# A helical minibinder on a LuxR-like autoinducer-binding domain

The surface this binder covers is a sheet rich in aromatic and aliphatic side chains, bordered by loops and by a helix bearing charged and polar groups. It belongs to a LuxR-like autoinducer-binding domain-containing transcription factor from Alphaproteobacteria.

Target sequence: MTMSASNPTTAETFASFEDATQYLEKMCRVLGVRNLSYWSLTVIDGVPDQVTWIATYDPAYMAHYMNAHTPLGDPAFEHLGEKPQVIDWSELNAVDGTSERITAQATRYGIAKHGLSYPFRDGTKRQIMFSVNVECSDEDWPREKARVIGMFCGFAHAFHARVRPLVDARRAAA

Starting binder, 65 residues: SERERKERRLLKWLQKQVAKEYGDVEEVNRVSSPPDLLDFVAEKGLSIQIFLLVLSMILFFKIFN

Here is the predicted structure of the unmutated complex.
């Protein structure tokens, strides 16, 4: 069989969470960004059931499964909007200074302060968030943001499609 | 308000997750908002995993509420 490309959604699913993490680490270098993270919230009857995440924020990071069956009834996430939009962490300004808190605490953990998040839904059962962090100056951020946004959403959807069977398998084993 | 009610539900959920790592449930439950909980996690030096969980849920909430 040839090594020629096939449909990524059908031929290139990840064999393990470790492989998916390594792929994200490689893509950080390819995209010229500092970190990538993927968050999948499985929702059952409007309640978050499980959270799965894959991130590159520390060399020792591995994908983690969290059994977060929550008794909340009406969880904060069941009303995620239908209109996808990329959110700049510095533009999460609220009266309480949320964006400043996020960036200050992120840098304490070695996370670059310039971040974008892209939330989207995969049917009624999954709420996804993909985030990217870029190490750059405040002066360079507008240019870096414009560069990253052009590719980011497509990458997020492609990555989700490739990791979804692995996330589904973990949920089934729980 | 509806937003405030949703934020309290998120806070309760996050407090449970943080308390699993931190241990002192009463101290965690005294934290009054998700942003304050993020500060608490960082101040106490809890794991980057719990920090990222709290951070990501705040982002989810801010994006849609």
């Amino acid at each position: 069989m040839t090594m020629s490309a096939s449909n990524p959604t059908t031929a290139e699913t990840f064999a393990s969470f470790e492989d998916a993490t390594q792929y994200l680490e490689k893509m950080c270098r390819v995209l010229g960004v500092r970190n990538l993270s993927y968050w999948s919230l499985t929702v059952i009857d409007g309640v978050p059931d499980q959270v799965t995440w894959i991130a590159t924020y520390d060399p020792a990071y591995m994908a983690h499964y969290m059994n977060a069956h929550t008794p909340l009834g009406d969880p904060a996430f069941e009303h995620l909007g239908e209109k996808p939009q990329v959110i700049d962490w510095s533009e999460l300004n609220a009266v309480d200074g949320t964006s400043e808190r996020i960036t200050a605490q992120a840098t304490r953990y070695g996370i670059a302060k310039h971040g974008l998040s892209y939330p989207f839904r995969d049917g009624t059962k999954r709420q996804i968030m993909f985030s990217v962090n870029v190490e750059c100056s405040d002066e360079d951020w507008p240019r870096e943001k414009a560069r990253v946004i052009g590719m980011f959403c497509g990458f997020a959807h492609a990555f989700h499609a490739r990791v979804r069977p692995l996330v589904d398998a973990r949920r089934a084993a729980a | 308000s509806e937003r405030e009610r949703k934020e309290r539900r998120l806070l309760k959920w996050l407090q449970k997750q943080v308390a699993k790592e931190y241990g002192d449930v009463e101290e965690v439950n005294r934290v009054s908002s998700p942003p304050d909980l993020l500060d608490f996690v960082a101040e106490k030096g809890l794991s980057i995993q719990i920090f990222l969980l709290v951070l990501s849920m705040i982002l989810f909430f801010k994006i849609f509420n």

The binder's helix 4 lies across the sheet around target W39, helix 3 meets the target helix carrying R101, and helix 1 reaches the loop around target D74. All structures and binding outcomes here come from computational prediction, and none from experiment. Each candidate modifies the running best and is compared with it.

## The sheet and its flanking helix

S56M, in the middle of helix 4, is predicted to strengthen binding. Serine hydrogen-bonds to target W39; methionine gives up that bond, stays against the ring and reaches target W89 and M129. Filling this hydrophobic space probably outweighs the lost bond. The candidate becomes the running best.

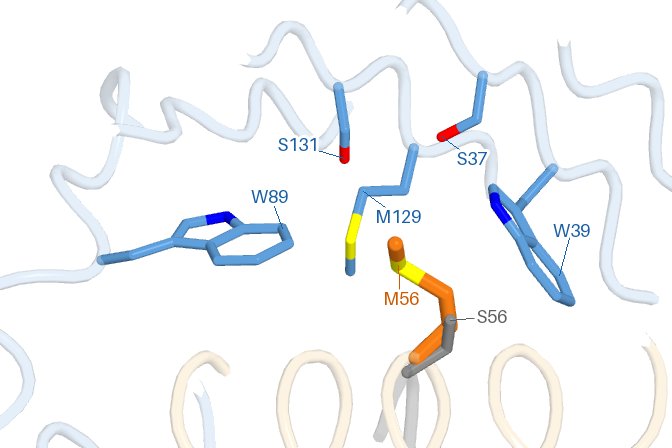
S56M among target S37, W39, W89, M129 and S131, with the old side chain gray, the new orange and target residues blue. Only one of the repeated predictions is pictured each time, with dashes for its possible hydrogen bonds; the text follows the consensus of the predictions, so the two can differ.

L38D, on helix 3, gives a poorer predicted binder. Leucine rests on target I102, whereas aspartate finds no lasting partner and the binder sits differently. A carboxylate likely suits this nonpolar spot badly.

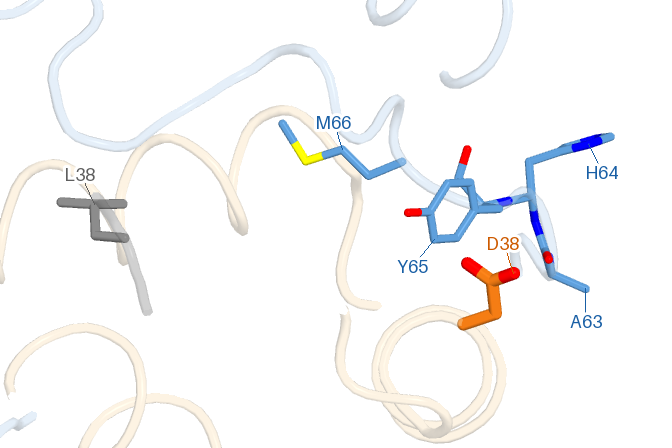
L38D with target A63, H64, Y65 and M66, the old binder overlaid on the new pose.

F51I+N65I is disfavored by the calculation. On helix 4, phenylalanine spans target Q105, A106, Y109 and I111; isoleucine retains only Y109. The binder's terminal residue loses a glancing contact with target A76. Neither effect is isolated.

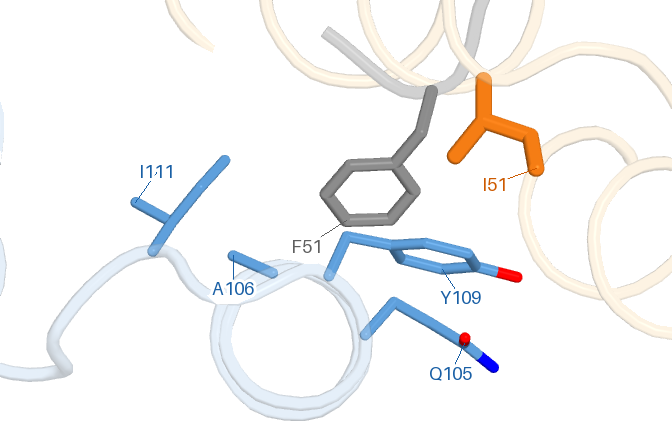
F51I beside target Q105, A106, Y109 and I111.

V41F+K62L is a far poorer predicted binder. Beforehand, the backbone of V41 in helix 3 hydrogen-bonds to target Y109, and K62 in helix 4 grazes target L92, N93, D96 and T98. The variant cannot be placed reliably, so its contacts offer no explanation.

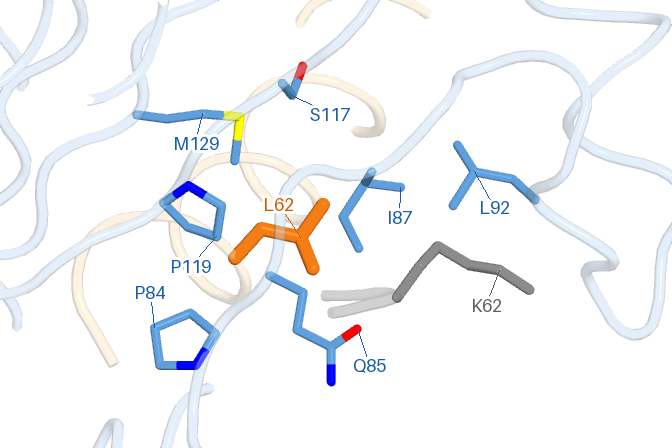
K62L overlaid on the earlier design's pose, near target P84, I87, L92 and P119.

## The rim of the site

F64Y, at the end of helix 4, leaves predicted binding about the same. The ring stays against target L80 and P119, and its hydroxyl hydrogen-bonds to target Q127, perhaps only repaying the cost of shedding water. It is not kept.

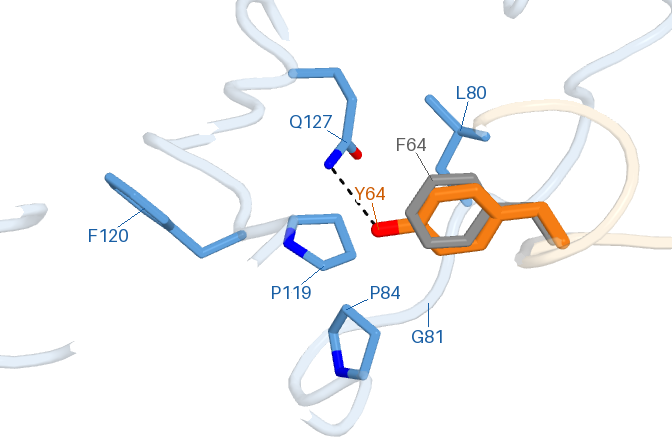
F64Y near target L80, P119 and Q127.

K6W+R9Y, on helix 1, is neither favored nor disfavored. Tryptophan trades a salt bridge with target E78 for contact with target F77, while tyrosine leaves target G73 and D74 for V47 and L72. New packing may offset lost polar bonds, and the running best stands.

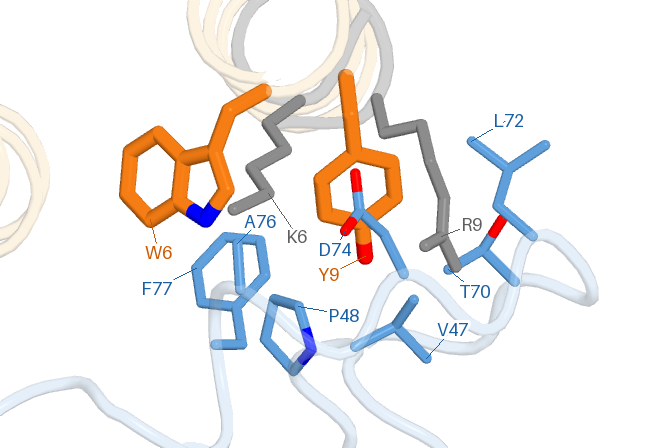
K6W+R9Y among target V47, L72, D74, A76 and F77.

## The faces of helices 3 and 4

L55Y+M56I is predicted to weaken binding. Tyrosine keeps target I102 and adds A106, and isoleucine keeps target W39 and M129, but both positions lose target W89. Leaving that broad ring may be the cost.

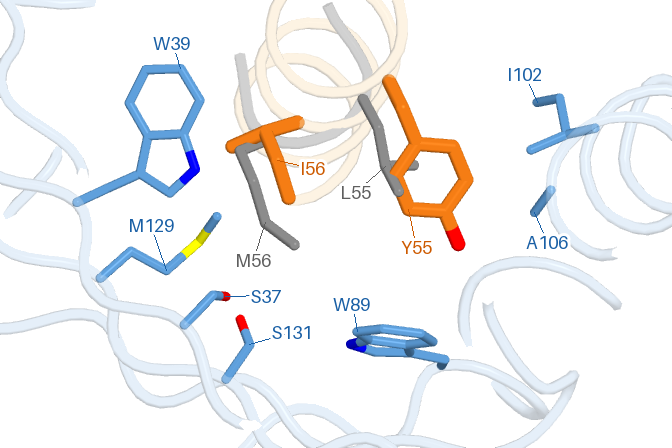
L55Y+M56I with target W39, W89, I102, A106 and M129.

The calculation disfavors P35E+M56S. Glutamate preserves proline's packing and backbone hydrogen bond with target R101. Serine regains its bond to target W39 but surrenders W89 and M129, making the reversal of S56M the likelier cause.

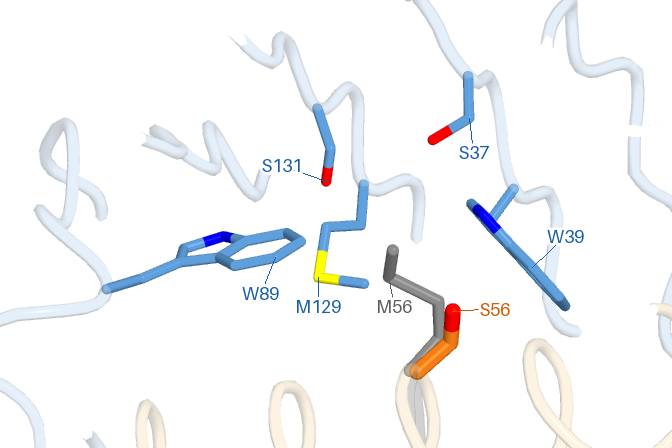
M56S beside target W39, W89 and M129.

D36P+L38F is predicted to weaken binding greatly. Helix 3 loses its salt bridge to target R101 and its leucine contact with target I102. Neither replacement settles against the target and the binder shifts, suggesting that one or both original residues help position it.

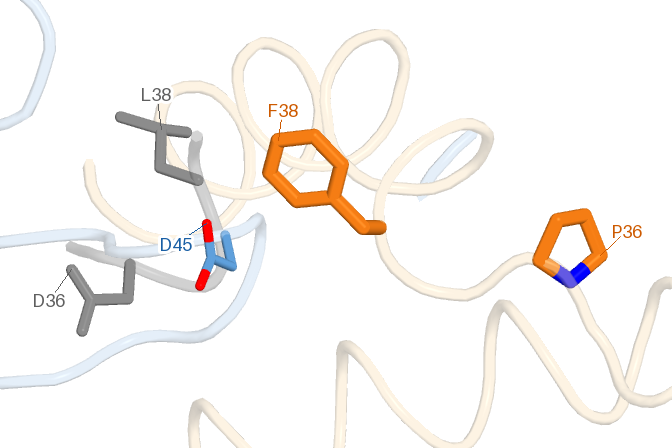
D36P+L38F with target D45, the old binder overlaid on the new pose.

F51S makes little difference to predicted binding and is not kept. Serine gives up target Q105, A106 and I111 but hydrogen-bonds to Y109. That bond, unavailable to an isoleucine side chain, may compensate for the missing ring.

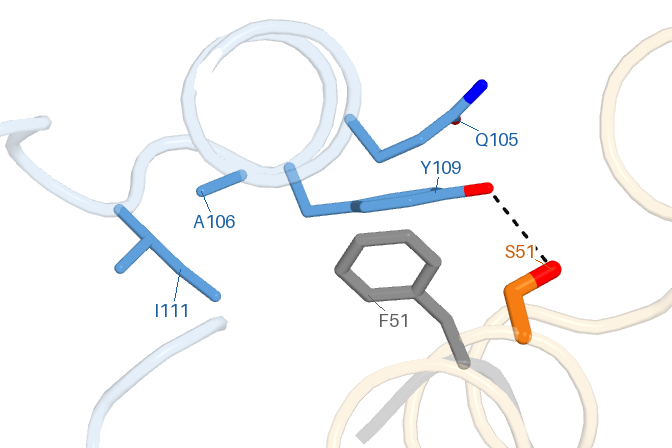
F51S near target Q105, A106, Y109 and I111.

## Along helix 4 and out to the loops

L52I+I63Y is a better predicted binder and becomes the running best. Position 52 keeps target W39 and Y57 and adds I111. At 63, tyrosine keeps target I87 and exchanges P119 for P84 and L92. Helix 1 also swaps salt bridges with target D74 and E78 for pairing with D45. Broader packing may help, though the credit cannot be divided.

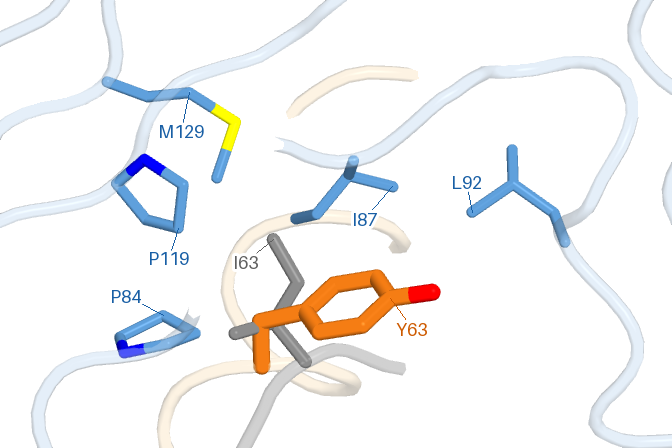
I63Y among target P84, I87, L92 and P119.

R5L+F64A is a poorer predicted binder. Leucine on helix 1 cannot maintain the salt bridge to target D45. Where phenylalanine covers target P119, F120, R121 and Q127, alanine meets only target F77. Either loss could matter.

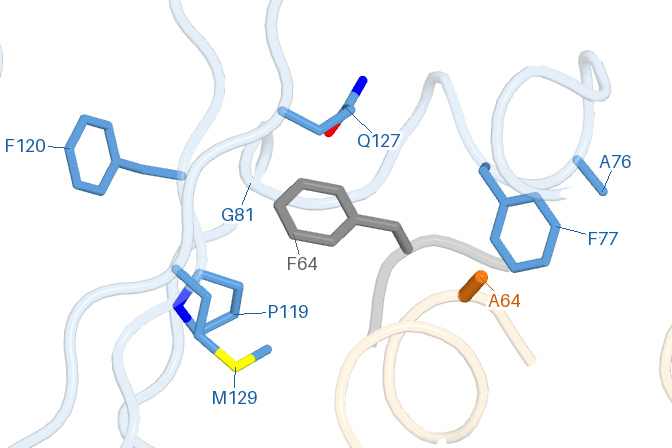
F64A with target F77, P119, F120 and Q127.

P35L+M56H is favored by the calculation, and both substitutions carry forward. Proline here only brushes target R101, while leucine lies against target T98, R101 and I102. Methionine by now contacts only target W39; histidine hydrogen-bonds to target W39 and S131 and touches Y57. Its polar ring plausibly combines bulk with bonding, although the gain belongs to the pair.

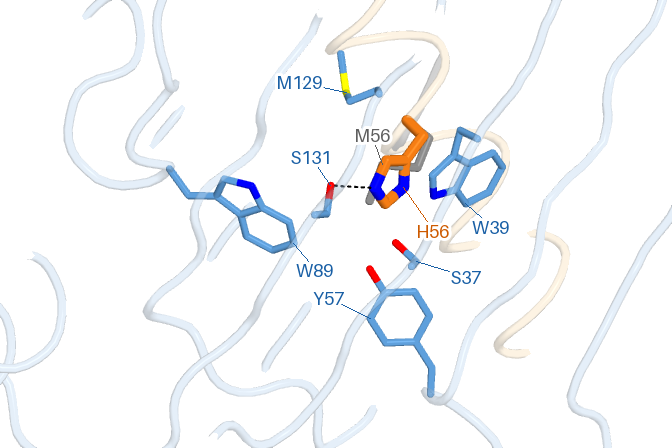
M56H among target W39, Y57, W89, M129 and S131.

I48P+K62Y is predicted to weaken binding. Near the start of helix 4, isoleucine nestles among target Y57, D58, Y109 and I111, of which proline keeps only Y109. Tyrosine's new contacts with target L92 and A94 apparently do not compensate.

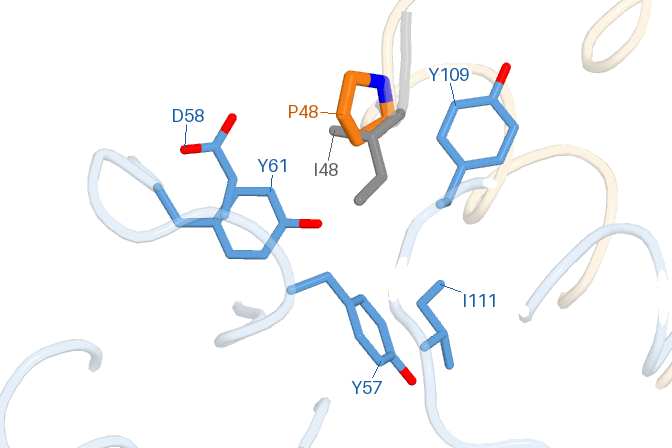
I48P near target Y57, D58, Y61, Y109 and I111.

F60S is disfavored by the calculation. Phenylalanine spreads over target W39, L41, Q127, I128 and M129, whereas serine offers just a hydrogen bond to Q127. The sheet seems to reward nonpolar coverage here.

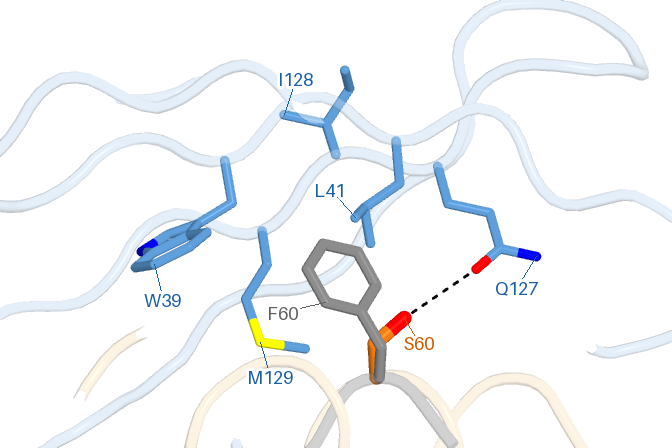
F60S against target W39, L41, Q127, I128 and M129.

L10E+D36R gives a much poorer predicted binder. Leucine's contact with target P48 and aspartate's salt bridge to target R101 both vanish, and neither new residue finds a stable partner. Arginine may also be repelled by target R101.

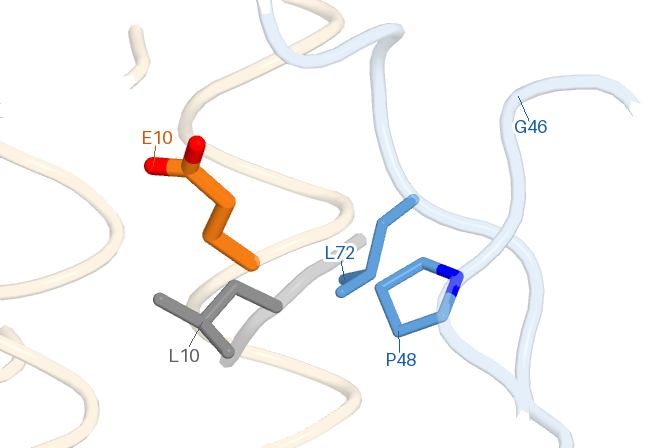
L10E with target G46, P48 and L72.

I48P alone is strongly disfavored. Again only target Y109 remains in contact, and the binder's neighboring Q49 loses its hydrogen bond to target D58. Proline probably underfills the site and may distort the helix, so it could also account for the result of I48P+K62Y.

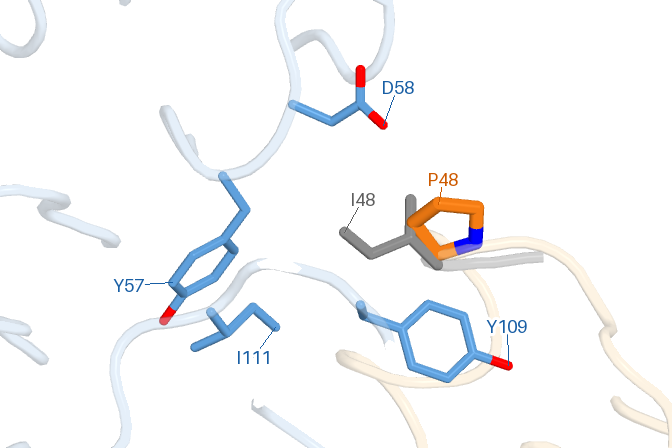
I48P beside target Y57, D58, Y109 and I111.

F51I+H56A is predicted to weaken binding sharply. Isoleucine again holds only target Y109, while alanine touches target W39 without histidine's hydrogen bonds. The drop exceeds that of F51I+N65I, hinting at a role for H56, though the two candidates have different parents.

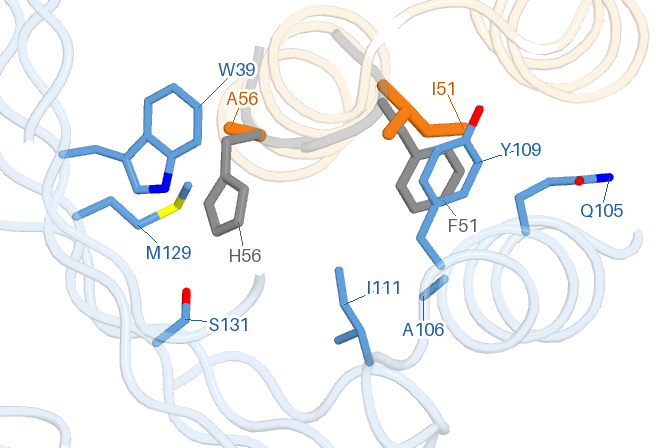
F51I+H56A with target W39, Q105, Y109, I111 and S131.

## The interface as a whole

The overall best carries P35L+L52I+S56H+I63Y. It is a far better predicted binder than the starting design, with a confidently modelled interface.

Final sequence: SERERKERRLLKWLQKQVAKEYGDVEEVNRVSSPLDLLDFVAEKGLSIQIFILVLHMILFFKYFN

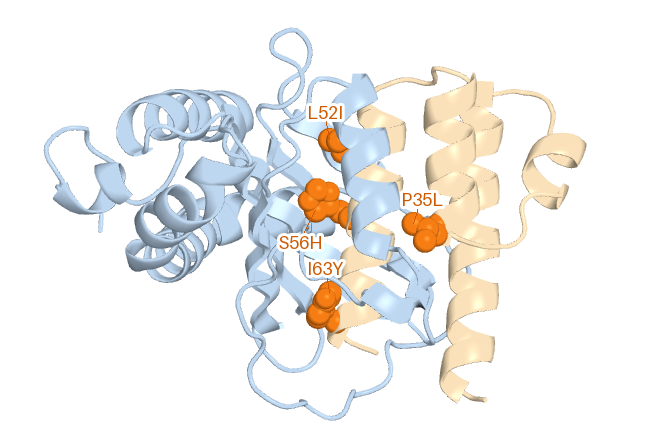
The final complex, target pale blue and binder pale orange, with side chains that differ from the start as orange spheres.

The predictions favor a largely hydrophobic helix 4 across the target's sheet. Single substitutions support isoleucine over proline at binder position 48, phenylalanine over serine at 60, and a larger side chain than serine at 56. Methionine serves there, and histidine, bonding to target W39 and S131, does better when accompanied by L35. Binder I52 and Y63 are favored as a pair. Position 64 accepts phenylalanine or tyrosine, and 51 accepts phenylalanine or a serine that bonds to target Y109.

On helix 3, the calculation favors L38 against target I102 and, on evidence from paired substitutions, an acidic residue at 36 facing target R101. It disfavors aspartate at 38 and, in the combinations tried, isoleucine at 51, glutamate at 10, and alanine at 56 or 64. A new hydrogen bond alone brings no predicted gain at 51, 60 or 64; polar groups appear most useful where the side chain also fills the space around it.